# Redesigning a minibinder for the mini-circle protein

How does a small helical protein grip a surface where charged and greasy groups lie side by side? This site on the mini-circle protein from Actinomycetes combines an alanine-rich helix, hydrophobic side chains and loops dotted with charges. A binder has to cover nonpolar surface without stranding polar groups away from water.

Target sequence, possibly one domain of the protein: MTDEPTRGEPAVLQEYLDHFRATFERQCEGLDAEQLARRSVPPSTLSLLGLLRHLAAVEFSWWRRVMDRRLDLPKMWGKDEHRDADFDGAVADDAVVAEAWAAWRAEVAYAREFQESHPMDHLGQHDDGDLEMREVVVHLIEEYARHCGHADLLRECIDGRTGQ

Starting binder, 63 residues in three helices: MDENIEVFLLALERAREYAEELESGEAEDPEETFRRFEIALRVAENAIRMYLIDNGLYDEFYR

Here is the predicted structure of the unmutated complex.
Amino acid sequence: MTDEPTRGEPAVLQEYLDHFRATFERQCEGLDAEQLARRSVPPSTLSLLGLLRHLAAVEFSWWRRVMDRRLDLPKMWGKDEHRDADFDGAVADDAVVAEAWAAWRAEVAYAREFQESHPMDHLGQHDDGDLEMREVVVHLIEEYARHCGHADLLRECIDGRTGQ
Amino acid sequence: MDENIEVFLLALERAREYAEELESGEAEDPEETFRRFEIALRVAENAIRMYLIDNGLYDEFYR
Repeated sequence: MTDEPTRGEPAVLQEYLDHFRATFERQCEGLDAEQLARRSVPPSTLSLLGLLRHLAAVEFSWWRRVMDRRLDLPKMWGKDEHRDADFDGAVADDAVVAEAWAAWRAEVAYAREFQESHPMDHLGQHDDGDLEMREVVVHLIEEYARHCGHADLLRECIDGRTGQ
Repeated sequence: MDENIEVFLLALERAREYAEELESGEAEDPEETFRRFEIALRVAENAIRMYLIDNGLYDEFYR
């Protein structure tokens, strides 16, 4: 009699990360450019569009630059020169919205392919030395969970929708 | 069509529209229109960069 394996670390972590990716996407759905760019919880400068741009940049940096060892690639949005460019550039313009979605979708797709093709102890290159893919995945779960919380409040203040 | 190319083309069209508003004197807020023009140009450039990265061509055009 063979025992079915329990869900392994890769499947559990990917499920949580993909759950939060989907949650954030849902919180941005059905809104026009003005709503997405609205800084709806003053005095915060956060906006849903800013968070979308931020998360695209976070995915890009951790997967392409760190995990795939391409630190030679410049950070998304020019963040090497302007740390807050993700939020400062989140203006109510259809081209900016389209760019943000295209970037985020592309980086999530790249990340998923990378996760499926490498073991969780695969080493990426970071400024402070190498780190394992599992460390990046756990960090991204934390990153998304935190920002989904921000998105919940931002969305509620835009059109009253609550929850995820 | 590739989504990055679609973004590129949209951004170029927006940049053209803003430039025409500035030239014609029809911009209600010229300072904001110019800022949006600059943003549209940045979006177009970034879309091409992302296209090249996605297609493994970045190193051929940027150093």

The structures and binding effects described here may be plausible, but all are predictions and none is a measurement. Each mutant is compared with the parent, the best design so far. Target residues are marked as such, and all others belong to the binder.

## R to I at position 35, I to K at position 53

Problem: What happens when helix 2 loses a positive charge at one site and gains one at another?

Solution: The mutant is predicted to bind much more weakly, with no reliable docking position. In the parent, R35 has no lasting target contact, while I53 rests against target F60, R64 and L73. Lysine probably suits that partly greasy, partly positive patch poorly, though either mutation could be responsible.

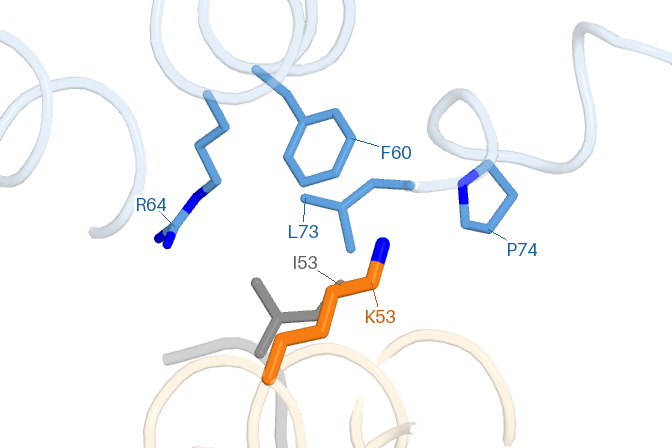
I to K at position 53, overlaid on the parent's pose by target F60, R64 and L73, with the old side chain gray, the new one orange and target residues blue. Only one of the repeated predictions is pictured each time, with dashes for its possible hydrogen bonds; some don't hold up in repeat predictions, and the text doesn't count them.

## I to W at position 39, Y to M at position 58

Problem: How does a bulky ring in helix 2 fare alongside a flexible side chain in helix 3?

Solution: The pair is computed to be strongly unfavorable, and the complex becomes uncertain. The parent's I39 meets target V91, and Y58 lies against target L73 and P74. Tryptophan may crowd the first loop, while methionine offers the second no flat ring.

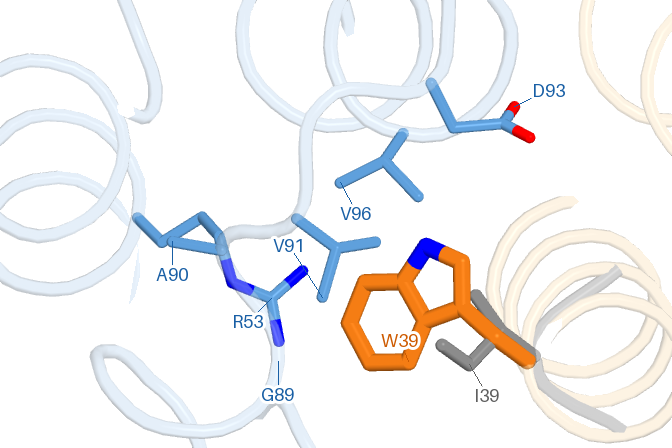
I to W at position 39, overlaid on the parent's pose near target V91, D93 and V96.

## Y to F at position 51

Problem: Does removing a single hydroxyl from helix 2 matter?

Solution: This mutant is predicted to bind much more tightly and becomes the parent. Neither ring makes a steady contact with the target, and the salt bridge from R14 to target D93 disappears, so the contacts do not explain the gain. Phenylalanine might help the binder's own helices pack.

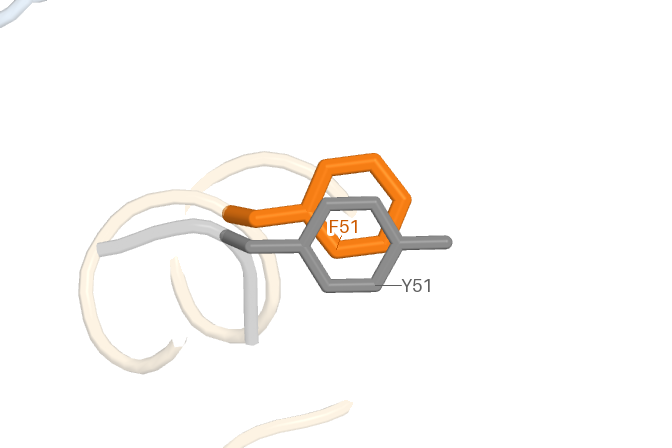
Y to F at position 51, with no target residue close enough to draw.

## L to E at position 10, I to A at position 39

Problem: What follows when one branched hydrophobic residue becomes acidic and another shrinks?

Solution: The mutations are predicted to be highly deleterious, leaving no dependable binding arrangement. In the parent, L10 covers target A95, whereas I39 now only grazes target V91 and V96. Glutamate would bring a charge against a methyl group, close to the target's acidic D93 and D94, which plausibly costs more than trimming I39.

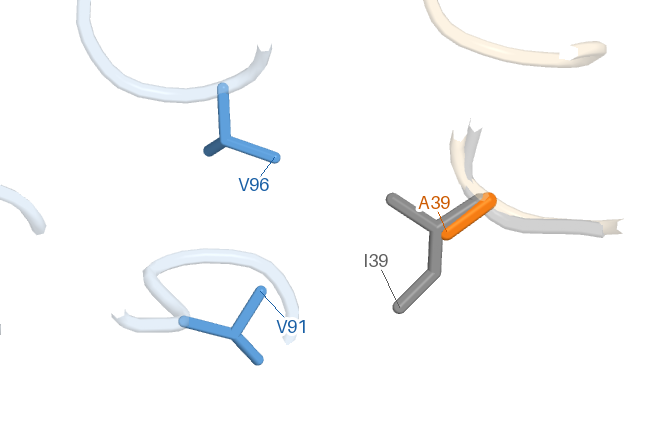
I to A at position 39, overlaid on the parent's pose beside target V91 and V96.

## L to E at position 10, Y to W at position 58

Problem: How does the same glutamate in helix 1 do with a larger ring in helix 3?

Solution: Predicted binding is far weaker, and the binder's placement is again unresolved. The mutant replaces both L10, on target A95, and Y58, on target L73. Two losses sharing E10 cast suspicion on that charge, although neither isolates it.

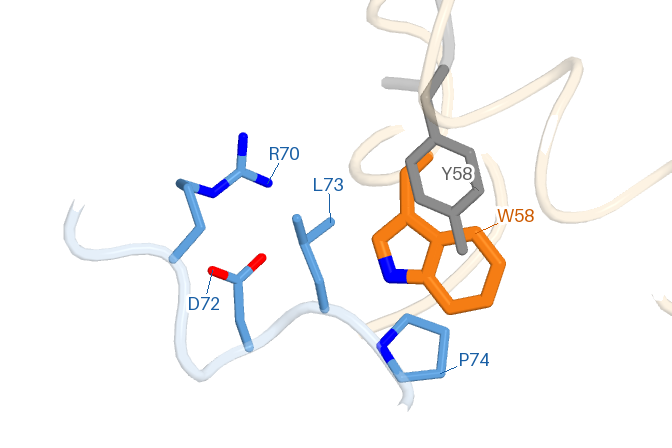
Y to W at position 58, with target R70, D72, L73 and P74.

## N to Y at position 46, Y to R at position 58

Problem: What if helix 2 gains a tyrosine while helix 3 trades one for arginine?

Solution: The combination is computed to be very unfavorable and yields no trustworthy complex. The parent's N46 hydrogen-bonds to target E99, a link that a much longer tyrosine may be unable to reproduce. Arginine also puts a charge where Y58 meets the nonpolar target L73.

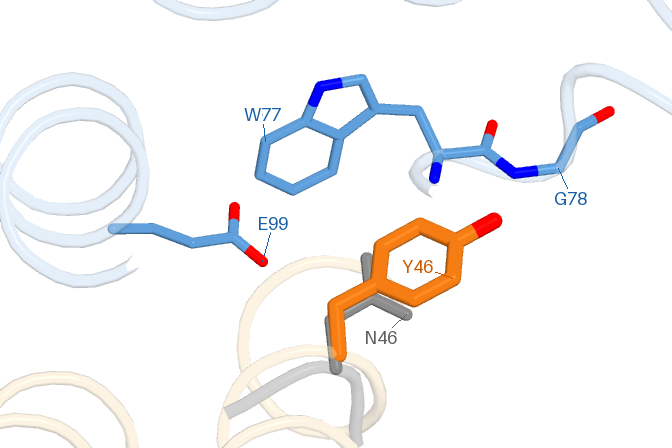
N to Y at position 46, with target W77, G78 and E99.

## R to S at position 14, N to H at position 55

Problem: What is the effect of serine in helix 1 together with histidine in helix 2?

Solution: The mutant is predicted to bind far more weakly. R14, which in this parent forms a salt bridge with target D94, gives way to a serine hydrogen-bonded to target D93. Position 55 has no stable target contact before or after.

Elsewhere, R36 loses its salt bridge to target D93, and M50 leaves target F60 and M76. New contacts from R35 to the target's D88 backbone and from I39 to target V91 apparently fail to compensate.

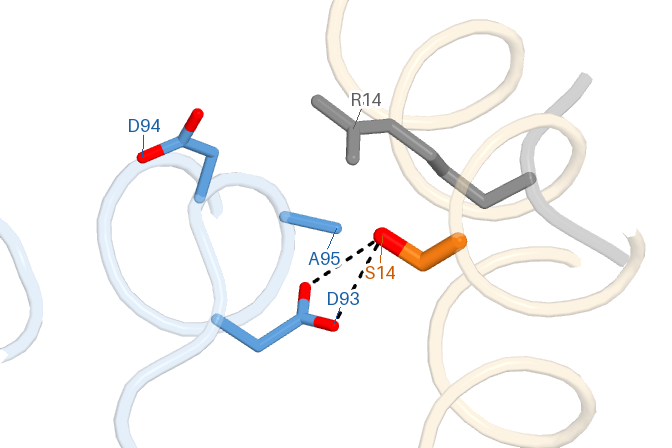
R to S at position 14, with target D93, D94 and A95.

## E to R at position 3, N to D at position 4

Problem: How does the binder respond to rearranged charges at the start of helix 1?

Solution: The change is predicted to be severely deleterious, with no convincing docked structure. The parent's E3 lies on target A102 and forms a salt bridge with target R105, while N4 only brushes target A102. Arginine would turn that attraction into repulsion, a likely cause, though D4 may contribute.

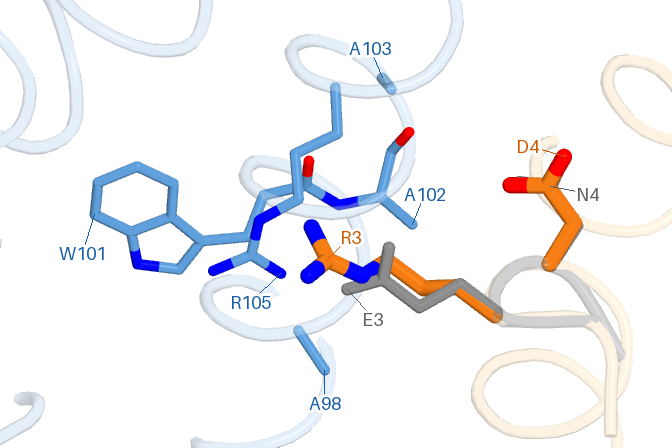
E to R at position 3 and N to D at position 4, overlaid on the parent's pose near target A102 and R105.

## V to Y at position 43, Y to L at position 58

Problem: What comes of adding a ring to helix 2 and removing one from helix 3?

Solution: Binding is predicted to be much weaker, and no clear placement emerges. The parent's V43 nestles against target A95, V96 and E99, where tyrosine may simply be too large. Leucine keeps position 58 hydrophobic but changes the shape offered to target L73.

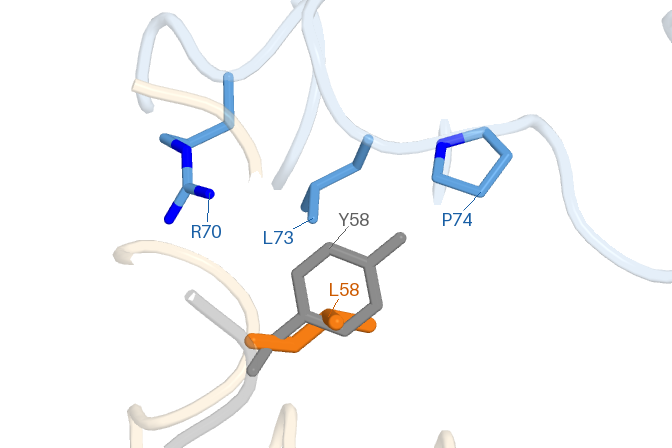
Y to L at position 58, overlaid on the parent's pose near target R70, L73 and P74.

## R to M at position 49

Problem: What does a neutral side chain do in place of this helix 2 arginine?

Solution: The mutation is computed to be strongly unfavorable, and the binder no longer docks reliably. R49 has no persistent target contact in the parent, so the interface offers no direct explanation. Its charge may support the binder's fold or temper the repulsion between two acidic proteins.

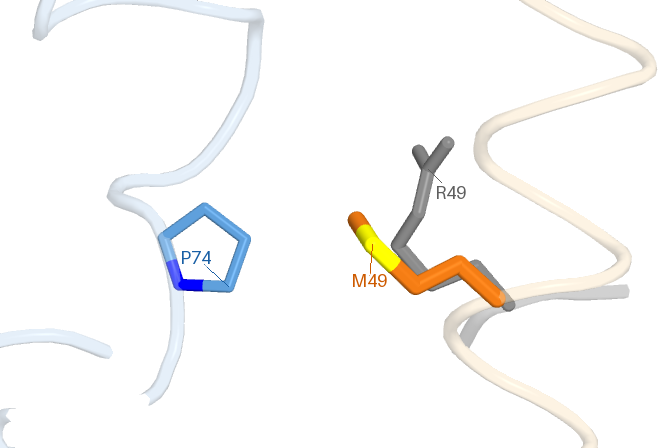
R to M at position 49, with target P74.

## E to K at position 38

Problem: What does reversing a charge in helix 2 do?

Solution: The mutant is predicted to bind more weakly. Neither glutamate nor lysine steadily touches the target, leaving the cause unclear. With R35 and R42 about a turn away on either side, lysine might unsettle the binder's own helix.

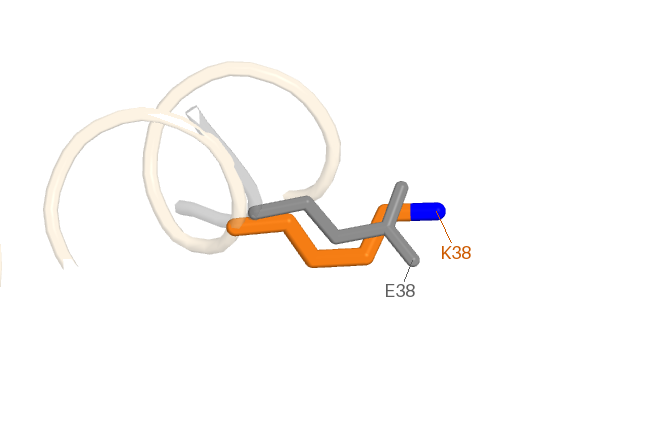
E to K at position 38, with no target residue close enough to draw.

## Y to W at position 18, D to E at position 54

Problem: How do two conservative enlargements, in helices 1 and 2, work together?

Solution: They are predicted to be beneficial, and both pass into the new parent. Y18 hydrogen-bonds to target D93, but W18 has no regular target contact. D54 forms a salt bridge with target R64, whereas E54 only skims target R64 and A106.

Losing polar links does not explain an improvement. Both new residues generally favor helices more than the old ones, which might help, but their contributions cannot be separated.

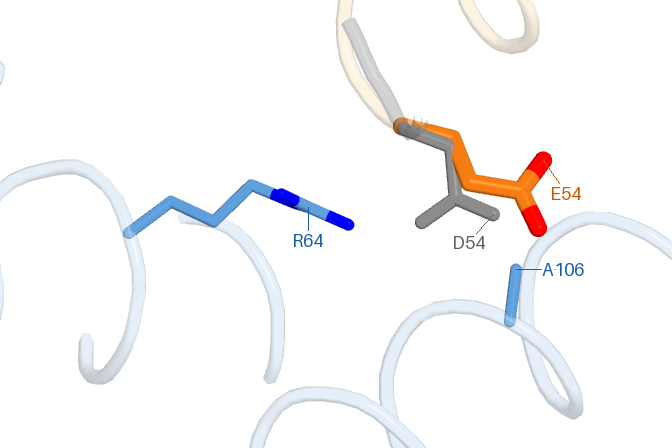
D to E at position 54, with target R64 and A106.

## N to G at position 4, D to Y at position 59

Problem: What happens with glycine in helix 1 and an aromatic ring replacing an acid in helix 3?

Solution: This pair is computed to be unfavorable. N4 lightly touches target A102, A103 and A106, while glycine retains only the faint contact with target A102. D59 forms a salt bridge with target R70, despite sitting near the like-charged target D72, and Y59 holds no steady contact. E54 also comes close to the acidic target E107. The lost bridge and a more flexible helix are both plausible costs.

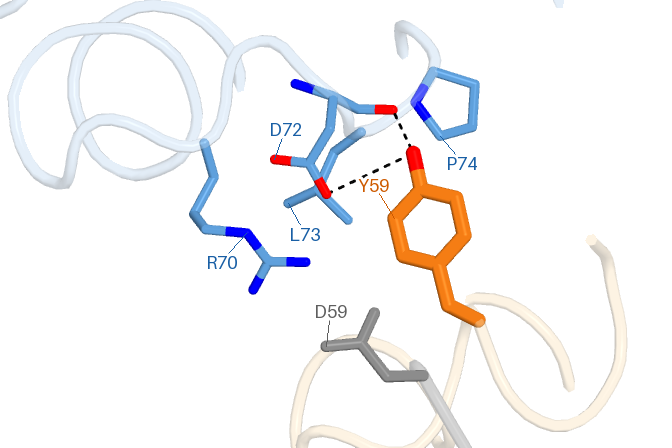
D to Y at position 59, with target R70, D72, L73 and P74.

## N to M at position 4, M to Y at position 50

Problem: What about methionine in helix 1, combined with tyrosine in helix 2?

Solution: The mutant is predicted to bind more tightly, and both mutations are carried forward. Where N4 merely grazes the target helix, M4 packs against target A102 and A103, whose methyl groups suit a nonpolar partner.

M50 contacts target F60 and M76. Y50 instead lies against target M76 and W77 and hydrogen-bonds to the backbone of the latter, so tyrosine supplies both packing and a polar link. E54 also settles onto target A106, though near the like charge of target E107. Either mutation, or both, could account for the gain.

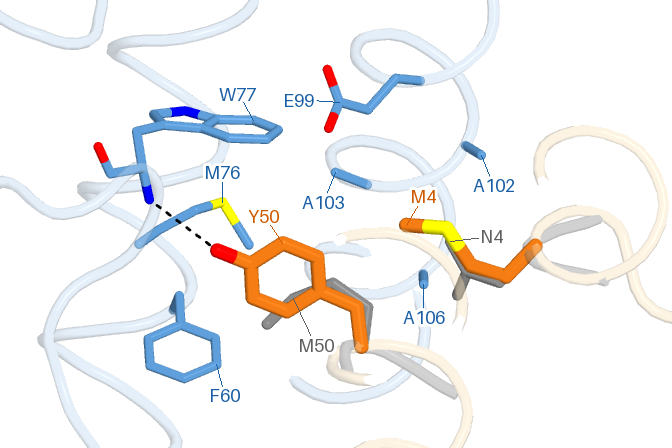
M to Y at position 50 and N to M at position 4, with target M76, W77, A102 and A103.

## E to Y at position 54, Y to I at position 58

Problem: What results from tyrosine late in helix 2 and isoleucine in helix 3?

Solution: The pair is predicted to be deleterious. Locally, Y54 looks attractive: it keeps the contact with target A106, adds packing on target R64 and E107, and replaces the like-charge encounter with a hydrogen bond to target E107. But I58 hardly reaches target L73, where Y58 covers both target L73 and P74.

Y62 picks up target P74 and I39 meets target V91, while I53 loses target R64 and R36 loses its bridge to target D93. The losses seem to outweigh the new contacts.

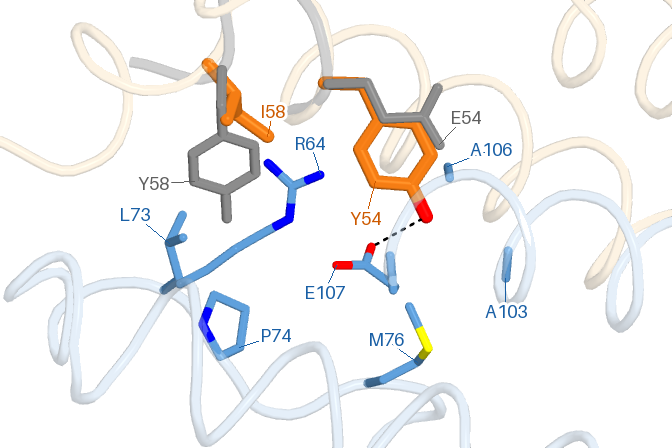
E to Y at position 54 and Y to I at position 58, with target R64, L73, P74, A106 and E107.

## V to K at position 7, D to Y at position 59

Problem: How does lysine in helix 1 combine with tyrosine in helix 3?

Solution: The mutant is predicted to bind much more weakly, with no credible docking position. The parent's V7 fits against target A98 and E99, and D59 pairs with target R70. The earlier Y59 mutant still docks, which suggests that a long, charged lysine fits poorly here, even beside a target glutamate.

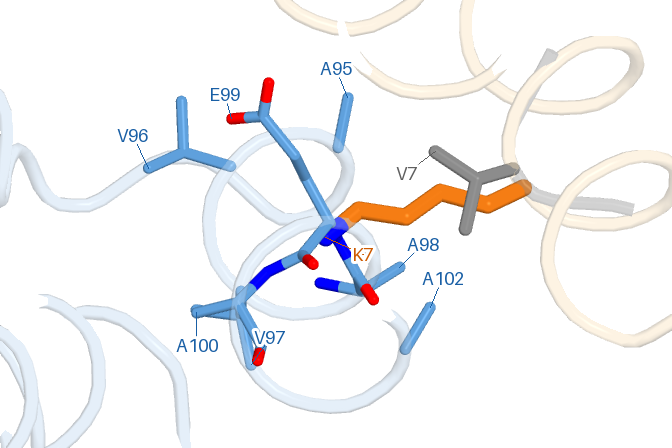
V to K at position 7, overlaid on the parent's pose near target A95, A98 and E99.

## L to Y at position 10, V to L at position 43

Problem: What is the effect of enlarging hydrophobic side chains in helices 1 and 2?

Solution: The result is computed to be highly unfavorable, and the complex is poorly defined. In the parent, L10 and V43 both press on target A95, with V43 also reaching target V96 and E99. Extra bulk at this shared spot may push the helices away from the target.

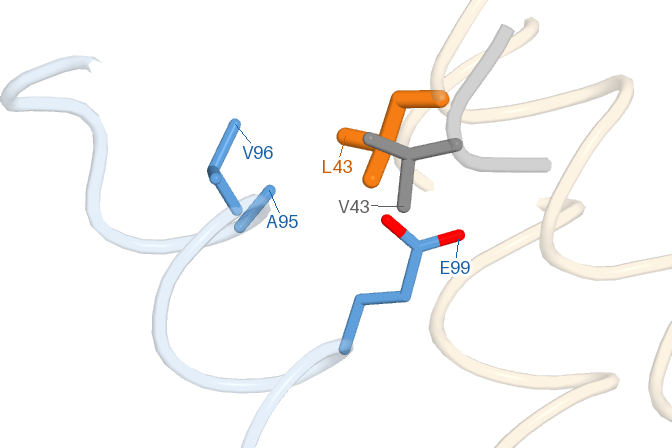
V to L at position 43, with target A95, V96 and E99.

## R to Q at position 36

Problem: What changes when this helix 2 residue stays polar but loses its charge?

Solution: Predicted binding is weaker. R36 hydrogen-bonds to the target's A92 backbone and forms a salt bridge with target D93, whereas the shorter, neutral glutamine makes only glancing contact with target D93. R14 picks up a bridge to that aspartate, apparently without making up the loss.

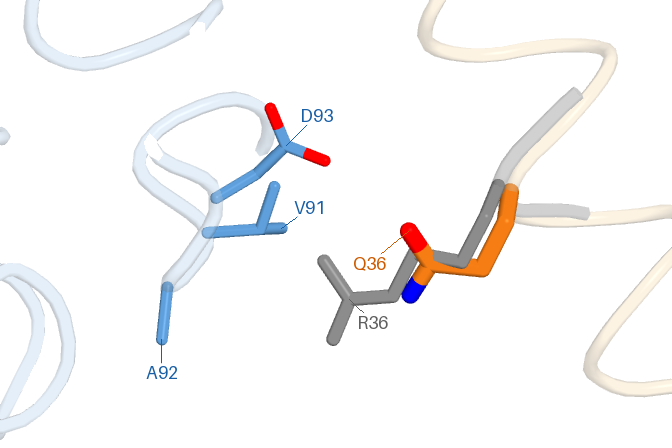
R to Q at position 36, with target V91, A92 and D93.

## V to A at position 43

Problem: How does a smaller side chain fare in the middle of helix 2?

Solution: Alanine is predicted to be deleterious. It scarcely touches target E99 and gives up valine's packing on target A95 and V96. I39 gains contact with target V91, and the salt bridge to target D93 passes from R36 to R14. Alanine probably underfills a space that leucine and tyrosine may overfill.

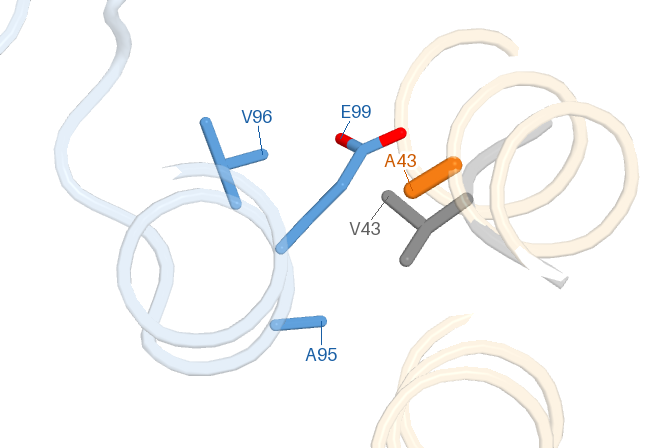
V to A at position 43, with target A95, V96 and E99.

## What this target wants from a binder

The best design carries N to M at position 4, Y to W at 18, M to Y at 50, Y to F at 51 and D to E at 54. It has a confidently modelled interface and is predicted to bind much more tightly than the starting binder.

Its sequence: MDEMIEVFLLALERAREWAEELESGEAEDPEETFRRFEIALRVAENAIRYFLIENGLYDEFYR

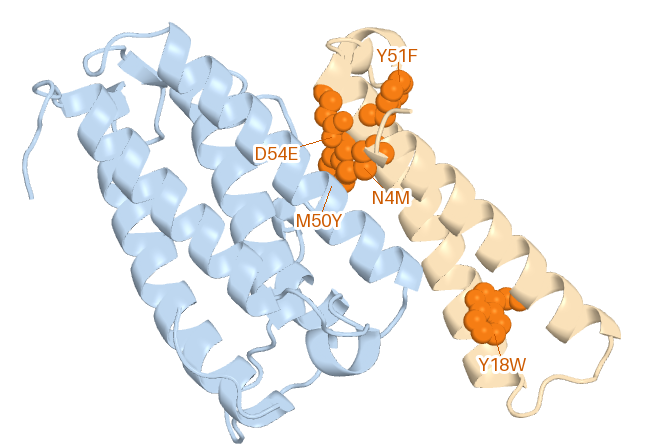
The final complex, with the target pale blue, the binder pale orange and side chains that differ from the start as orange spheres.

Along the target helix from A95 to A103, the predictions favor closely fitted nonpolar side chains: V7, L10 and V43, with the flexible M4 alongside. Around target F60 and the loop from L73 to W77, they favor I53 and the rings of Y50 and Y58. Every replacement of Y58 fares worse, although always with a second mutation.

Around this packing, the favored design places complementary polar groups. R36 and R14 meet target D93 and D94, E3 and D59 meet target R105 and R70, and N46 hydrogen-bonds to target E99. The evidence is most direct for R36 and V43, each mutated alone.

The predictions argue against putting charges at positions 7, 10 or 53, resizing V43, or giving up the salt bridges of E3, R14, R36 and D59. They also favor F51, R49 and E38, none of which steadily touches the target, so a residue outside the interface should not be assumed free to change.